The target is ChpT, a histidine phosphotransferase from Pseudomonadota. The site is a helical surface, largely aliphatic with some polar and charged side chains, and the binder is an 84-residue minibinder that meets it with strands and loops.

Target sequence: MNDIEFSAFLVSRVCHDLVGPLGAVVNGLEVLEDERDAAMRADALKIVTSSAAQALARLQFMRIAFGAAGSAGAELDLGEVGRLVTGLLSGGRLSVEWEPSHAHWPKDWAKLLMNAALIAADCLPRGGLIRISTPEGAPGFTITAEGTGVRISEDVAKALHGEALEPDARGVQPILTYRLARGVNAGLTITLKEGFVEIVAG

Starting binder: NNSHGDRIFFLEPVETSSGNEYLVIQFDALLFVFRIDDDSVKLAYLVKLPIDKDDKIEIELTDDGILHVFSSKGKEVAVLKLDN

Here is the predicted structure of the unmutated complex.
């Protein structure tokens, strides 16, 4: 996959992730145009407000996780990274346990962690628990994904082993994760064990 | 062909002359304008445009921070002040 194709599929992935919450905003506004019942209008307004908040949370995460971060020497606060990861992924059928202490990491290590967290969420189609931990003294992490039906999808397995994938918007995020790991010279492994998936970078 | 998720017809970042960054998104006939800061994203504008929902817009940003929004036919359909 060349860089022009990769960028186009990444933009398509961003659009795909925003369609749900933006569509809900549109639908709620359409209800407000025609509805006269006060209770139904209040419900529609809540949907608009919560869906707009979901769109904002997704944009905040994707700007950092998918974007070109600042200068090569830039660092990110793991406290803020944890807030973004938890804010995006916790809720519904997923919970996140964030164990890392506040520290400043090089931006590409933080981006790798954020993208690996998305991989962990993909491993839990029926929900579950994502636990994130870091070793002391150096960038590196372990993420576990535990839950019923936990699995590693074929696209994830191929991408993280550097294998060729059919180019599409679904496979671009695992490919980005692989490229980030290569860029920081991290070994990146994903292993399906009994009852959980383990993702290790170091 | 539009591969931006069927209902998103426009998605572009813009930067004002003062260096402030925004993301402009058209979803159907709605325009979302997000302000992008180093550590936050905020919704600056949400505007219903007088266009057909699949009418892809064009934009121009002036040096004084005014975002001009045009229909595909060249009609100005919104004028939004960025940077106060």
């Amino acid at each position: 996959m060349n860089d022009i194709e990769f960028s186009a599929f990444l933009v398509s992935r961003v659009c795909h992730d925003l369609v749900g919450p933006l569509g809900a905003v549109v639908n709620g506004l359409e209800v407000l145009e025609d509805e006269r019942d006060a209770a139904m209008r209040a419900d529609a307004l809540k949907i608009v407000t919560s869906s707009a908040a979901q769109a904002l949370a997704r944009l905040q995460f994707m700007r950092i996780a998918f974007g070109a971060a600042g200068s090569a020497g830039a660092e990110l606060d793991l406290g803020e990274v944890g807030r973004l990861v938890t804010g995006l992924l916790s809720g519904g059928r997923l919970s996140v346990e964030w164990e890392p202490s506040h520290a400043h990491w090089p931006k590409d290590w933080a981006k790798l962690l954020m993208n690996a967290a998305l991989i962990a969420a993909d491993c839990l189609p029926r929900g579950g628990l994502i636990r994130i931990s870091t070793p002391e003294g150096a960038p590196g992490f372990t993420i576990t994904a535990e839950g019923t039906g936990v699995r590693i999808s074929e696209d994830v397995a191929k991408a993280l082993h550097g294998e060729a994938l059919e180019p599409d918007a679904r496979g671009v995020q695992p490919i980005l994760t692989y490229r980030l790991a290569r860029g920081v010279n991290a070994g990146l492994t994903i292993t399906l064990k009994e009852g959980f998936v383990e993702i290790v970078a170091g | 062909n539009n591969s931006h998720g069927d209902r998103i017809f426009f998605l572009e970042p813009v930067e004002t002359s003062s260096g402030n960054e925004y993301l402009v998104i058209q979803f159907d006939a709605l325009l979302f304008v997000f302000r992008i800061d180093d550590d936050s994203v905020k919704l600056a504008y949400l505007v219903k445009l007088p266009i057909d929902k699949d009418d892809k817009i064009e934009i121009e940003l002036t040096d004084d921070g005014i975002l001009h929004v045009f229909s595909s036919k060249g009609k100005e359909v919104a004028v939004l002040k960025l940077d106060n």

All structures and binding outcomes here are computed predictions, and none comes from an assay.

At the start, binder residues I8, F27, L30 and F32 cover the target from C15 to V26, while F34, I36 and V41 lie along its L56 to R63 stretch. The binder's backbone hydrogen-bonds to target Q60 and R63, and its K48 pairs with target E33. Each variant is made from the current lead, initially this design.

## Variant 1: D6F

The D6F variant is predicted to bind the target worse. Binder D6 is a loop residue with no steady target contact, and with phenylalanine there the complex cannot be modelled reliably. The contacts do not explain the loss.

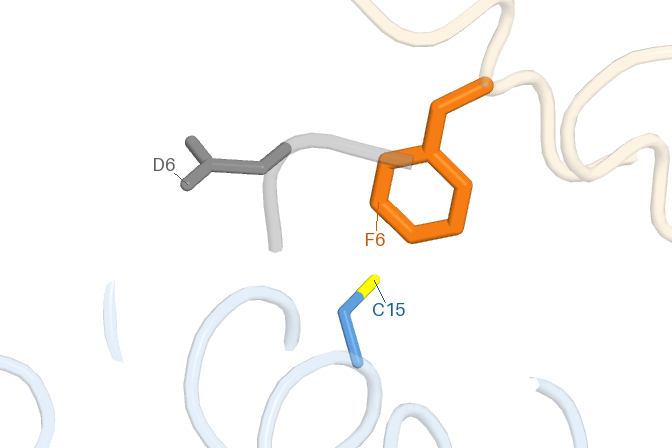
D6F overlaid on the earlier pose near target C15, with the old side chain gray, the new one orange and target residues blue. In every panel, a dashed line is a polar contact in that particular model; the description keeps to bonds found in a majority of the models.

## Variant 2: R7Q+I36P+D38I

The prediction for R7Q+I36P+D38I is poorer binding. In the current lead, binder I36 rests against target R63, which also hydrogen-bonds to the backbone of binder D38. The variant has no dependable placement. Proline may disturb the third strand, though its effect is not isolated.

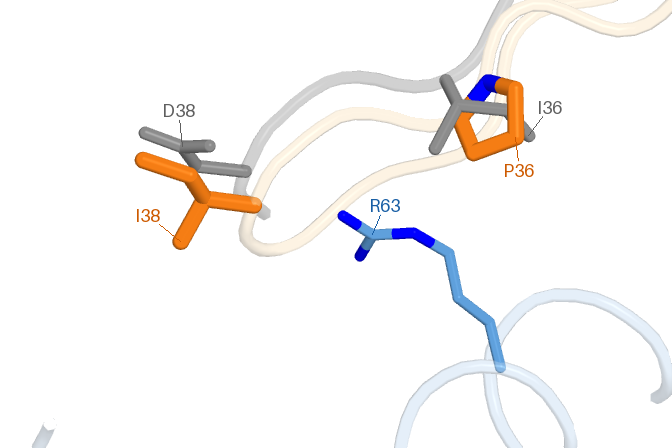
I36P and D38I beside target R63.

## Variant 3: R7F+D28M+I36E

Carrying R7F+D28M+I36E, the binder is expected to bind less well. Its loop residues R7 and D28 have little contact to lose, whereas I36 lies against target R63. Glutamate could in principle pair with that arginine, but no trustworthy pose emerges to support this.

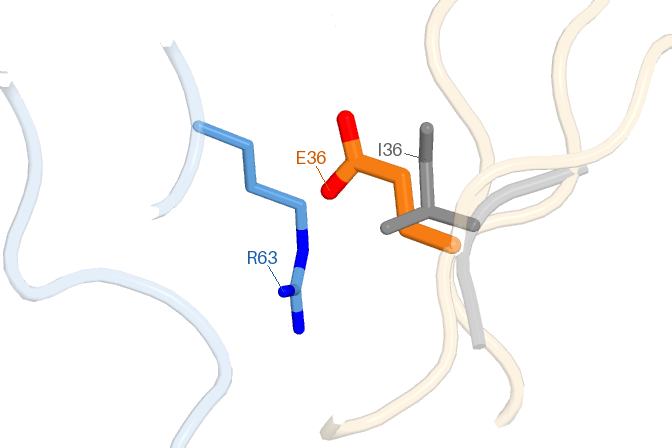
I36E beside target R63.

## Variant 4: L11F

The L11F variant is modelled as binding better and becomes the current lead. On the binder's first strand, L11 only grazes target C15, whereas F11 settles against V11, V14 and C15. The larger ring probably reaches a hydrophobic patch that leucine leaves uncovered.

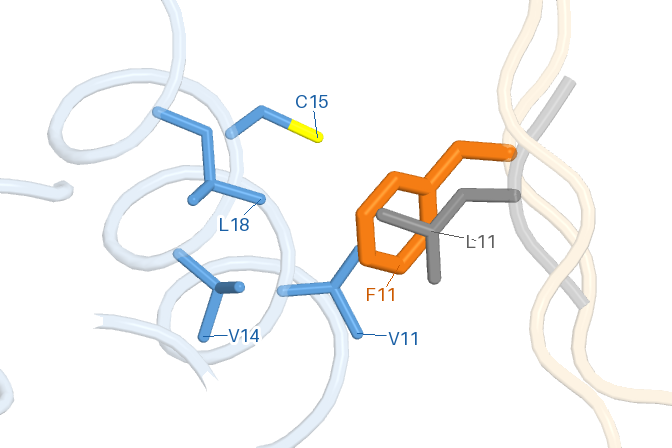
L11F with target V11, V14, C15 and L18.

## Variant 5: I8W

For I8W, the computed result is much poorer binding. Binder I8 sits in a loop against target C15, and the tryptophan version cannot be placed with confidence. The indole may simply be too bulky.

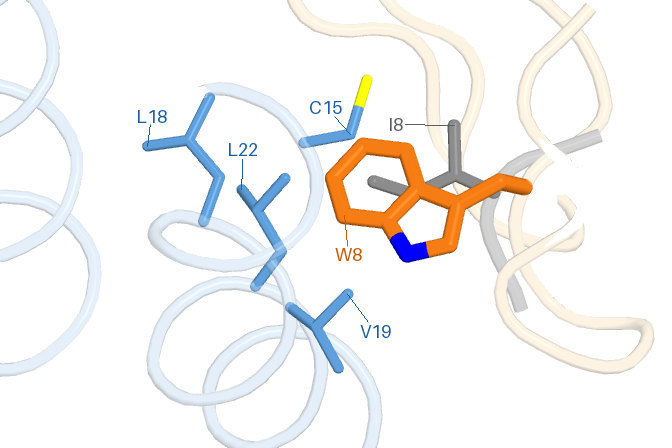
I8W with target C15, L18, V19 and L22.

## Variant 6: F27T+D28W+F32E

With F27T+D28W+F32E, predicted binding is severely impaired. Binder F27 covers target V19, L22, G23 and V26, and F32 covers L22 and V25. No reliable pose survives, plausibly because polar and charged groups now face the hydrophobic middle of the site.

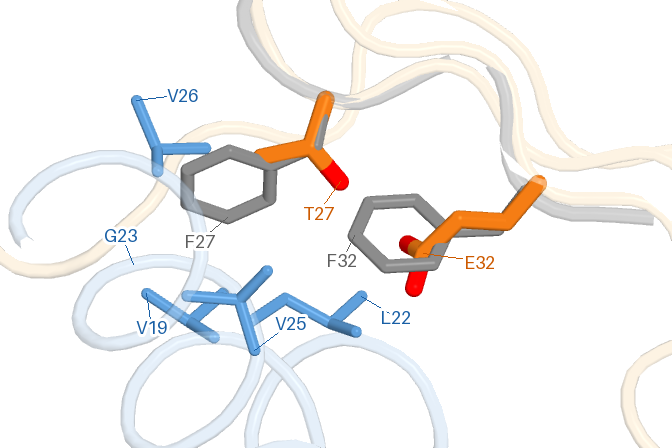
F27T and F32E overlaid on the earlier pose, with target V19, L22, G23, V25 and V26.

## Variant 7: D6F

D6F, now alongside F11, is predicted to bind far worse than the current lead. Binder D6 again has no steady partner and the variant's placement is uncertain, so the cause remains unclear.

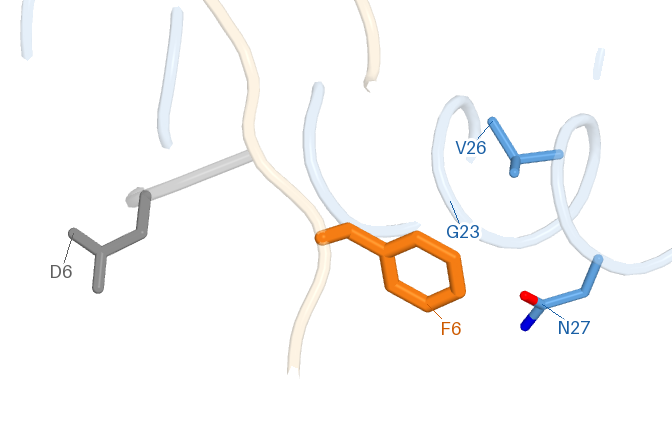
D6F overlaid on the earlier pose, with target G23, V26 and N27.

## Variant 8: F27V+D28Q+L46V

The modelled outcome of F27V+D28Q+L46V is poorer binding. Binder V27 keeps target L22 and V26 but gives up V19 and G23. Q28 only brushes V26, as aspartate does, and V46 loses a light touch on V25. Binder R7 gains a hydrogen bond to target N27 and binder I25 meets L22, apparently without making up the difference.

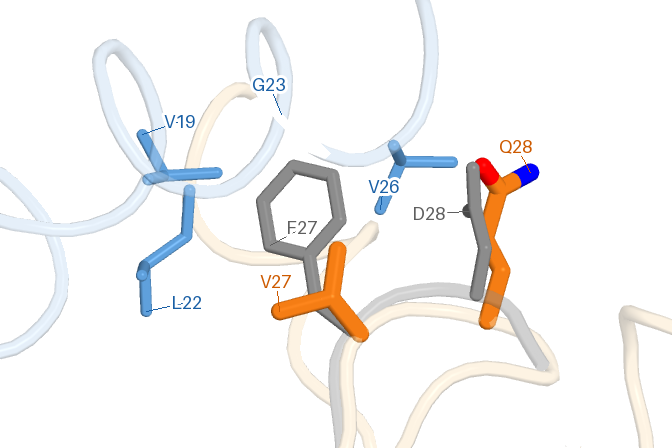
F27V and D28Q with target V19, L22, G23 and V26.

## Variant 9: D6F+L30V+I36L

Carrying D6F+L30V+I36L, the binder is greatly improved in predicted binding and becomes the current lead. Binder F6 now lies against target C15 and V19. On the third strand, V30 keeps target V26 and L29, and L36 keeps R63. Binder I25 and F32 pick up target L22 and V26 respectively, although the D38 backbone bond to R63 is lost and binder D28 comes close to the like-charged target E30.

Since D6F alone fares badly, the other substitutions may let the ring find a seat, but the credit belongs to the combination.

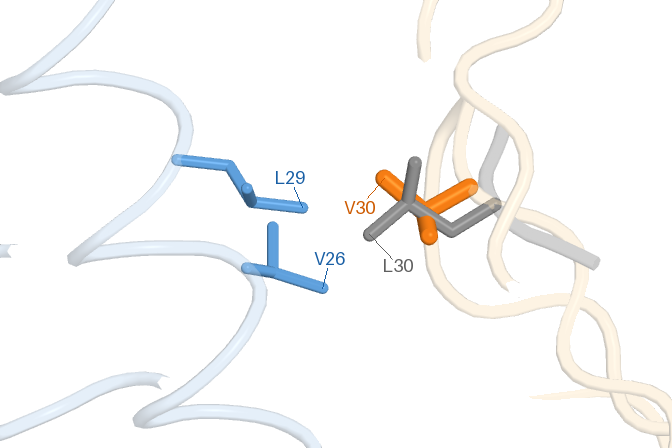
L30V with target V26 and L29.

## Variant 10: F27H+V41Y+K48N

The F27H+V41Y+K48N variant is expected to bind far worse, and its pose is unresolved. Histidine brings polarity to the patch around target L22, tyrosine may crowd target L59 and Q60 where valine fits, and asparagine cannot keep the salt bridge to E33. Any of these could contribute.

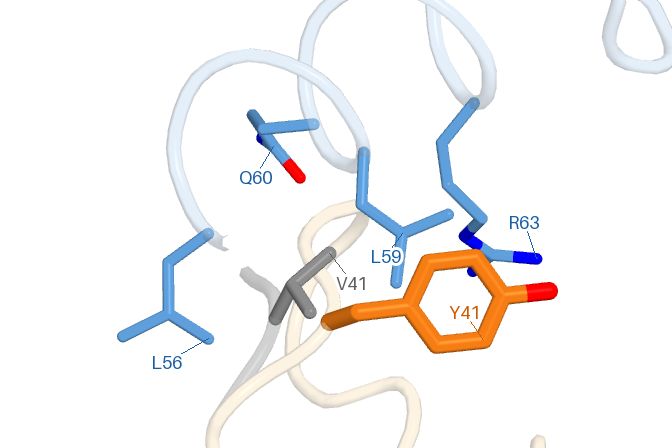
V41Y overlaid on the earlier pose, with target L56, L59, Q60 and R63.

## Variant 11: F27V+D28R+F34I

The prediction for F27V+D28R+F34I is improved binding, making this the current lead. Binder R28 forms a salt bridge with target E30, replacing a like-charge encounter. V27 retains target L22 and V26, and I34 holds L56 and L59 as phenylalanine did. Charge reversal is an attractive explanation, since F27V also appears in the weaker variant 8, but D28R is not tested alone.

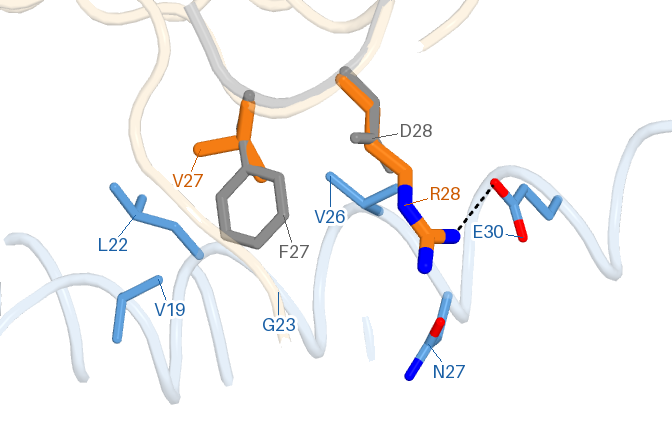
F27V and D28R with target V19, L22, G23, V26, N27 and E30.

## Variant 12: L36W+D39H+L46F

With L36W+D39H+L46F, computed binding falls far below the current lead's. Binder L36 normally meets target R63, L46 meets V25 and L29, and the D39 backbone bonds to Q60. The aromatic replacements may overfill these places, though there is no credible pose to confirm it.

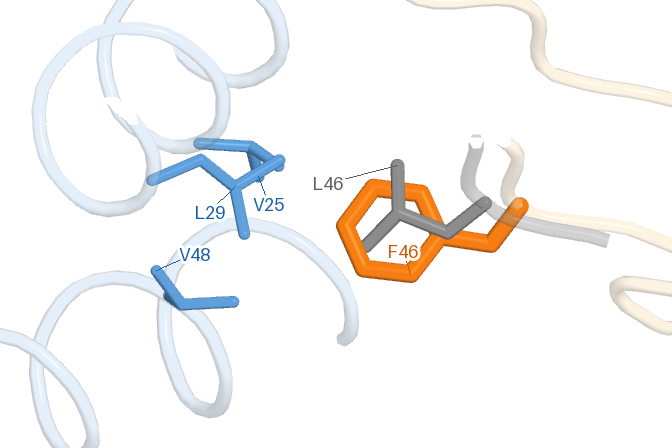
L46F with target V25, L29 and V48.

## Variant 13: I8H+D39E+L46V

The I8H+D39E+L46V variant is predicted to bind much worse. Binder H8 lets go of target C15, V46 loses V25 and only skims L29, and V41 loses L56. E39 preserves the backbone bond to Q60. The lost hydrophobic contact seems to outweigh gains by binder F9, against target C15 and V19, and by R28, which hydrogen-bonds to N27.

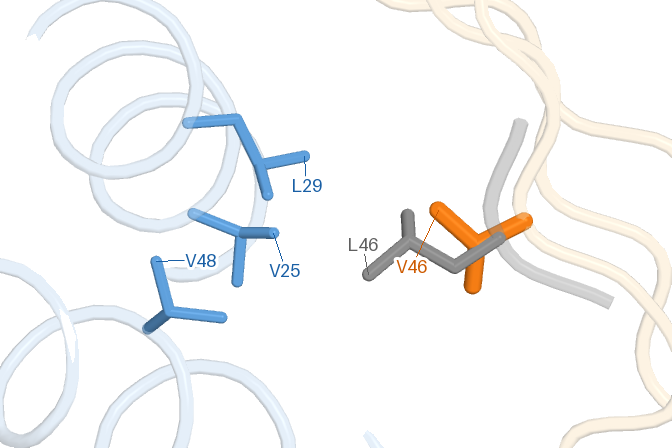
L46V with target V25, L29 and V48.

## Variant 14: I34V+L36P+K42I

For I34V+L36P+K42I, the expectation is far poorer binding, with no settled pose. Binder K42 has only a glancing contact with target L56 to lose. Valine may cover target L56 and L59 less well than I34, and proline may distort the strand beside target R63, as suspected in variant 2.

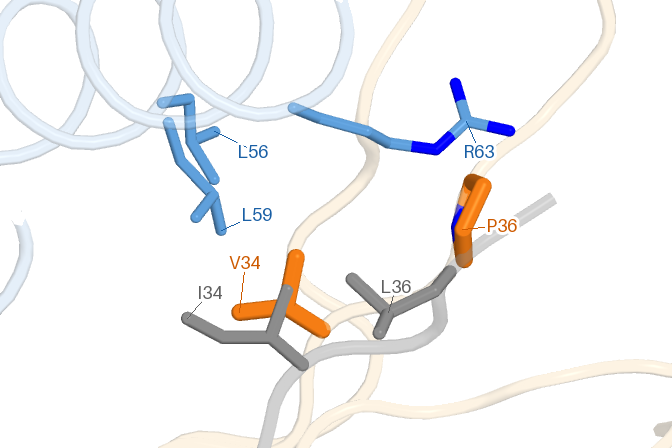
I34V and L36P with target L56, L59 and R63.

## Variant 15: V30R+K48T+K53T

Carrying V30R+K48T+K53T, the binder is strongly impaired in modelled binding. Its position 30 leaves target V26 and L29, and the salt bridges from K48 to target E33 and K53 to target E30 disappear. The pose shifts, also costing contacts with target V25, Q60 and R63, which suggests the original residues together help hold the binder in register.

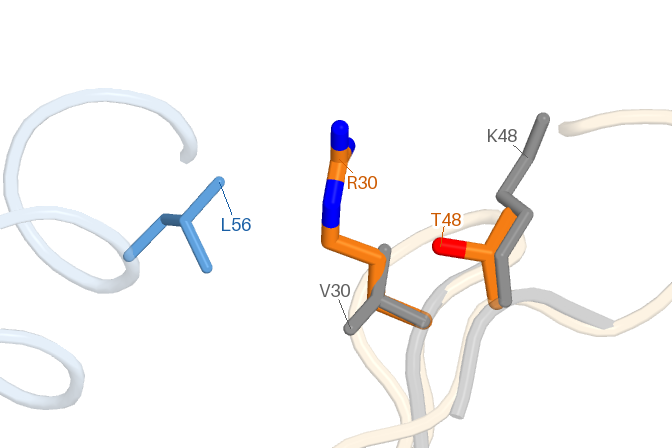
V30R and K48T with target L56, the old binder overlaid on the new pose.

## Variant 16: I8M+E15R+K56E

The I8M+E15R+K56E variant is computed to bind worse. Yet binder M8 keeps target C15 and adds L18 and V19, and R28 gains a hydrogen bond to N27. Binder positions 15 and 56 have no steady target contact before or after their charge reversals. The contacts do not account for this result.

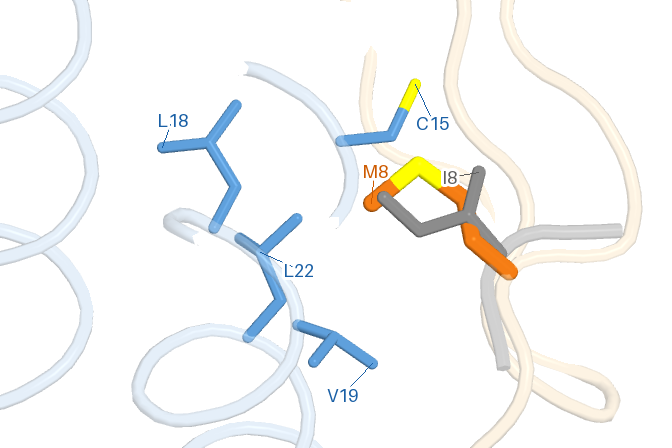
I8M with target C15, L18, V19 and L22.

## Variant 17: V41T

The prediction for V41T is essentially unchanged binding, so the current lead stays. On the fourth strand, binder T41 keeps target L59, Q60 and R63 and trades packing against L56 for a hydrogen bond to its backbone. The binder's D39 backbone bond to Q60 is lost, and these changes may roughly cancel.

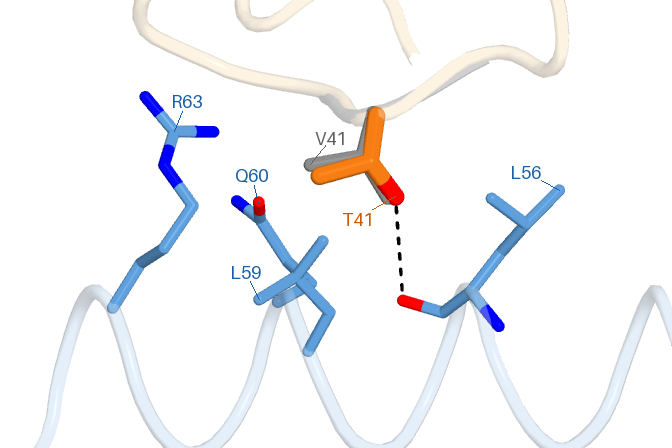
V41T with target L56, L59, Q60 and R63.

## The overall best design

The best design is variant 11, carrying D6F+L11F+F27V+D28R+L30V+F34I+I36L. It is predicted to bind far better than the start, with a confidently modelled interface.

Final binder: NNSHGFRIFFFEPVETSSGNEYLVIQVRAVLFVIRLDDDSVKLAYLVKLPIDKDDKIEIELTDDGILHVFSSKGKEVAVLKLDN

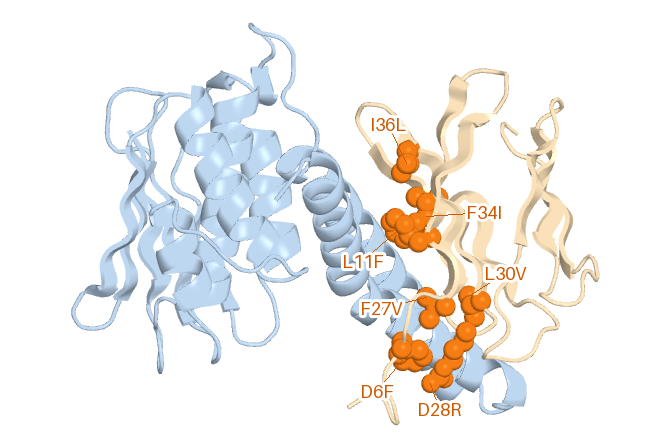
The final complex, with the target pale blue, the binder pale orange and side chains that differ from the start as orange spheres.

## What the target wants

The predictions favor continuous hydrophobic cover. Binder I25, V27, V30, F32 and L46 cover target L22, V25, V26 and L29, while binder L23, I34, L36 and V41 follow the target's L56 to R63 stretch, supported by backbone hydrogen bonds to Q60 and R63. Moderate aliphatic side chains suit most of these positions, and threonine is tolerated at 41.

Around target C15, the models favor isoleucine at binder position 8 and phenylalanine at 11, the only gain traced to a single substitution. Binder F6, which lies against target G23, V26 and N27 in the final model, is favored only in combination. Target E30 and E33 are best met by positive side chains, here binder R28, K53 and K48.

The predictions disfavor tryptophan at binder position 8. Less directly, from combined substitutions, they argue against proline at 36, polar or charged groups at 27, 30 and 32, bulky aromatics at 36, 41 and 46, shortening L46, and removing the lysines that face the target's glutamates.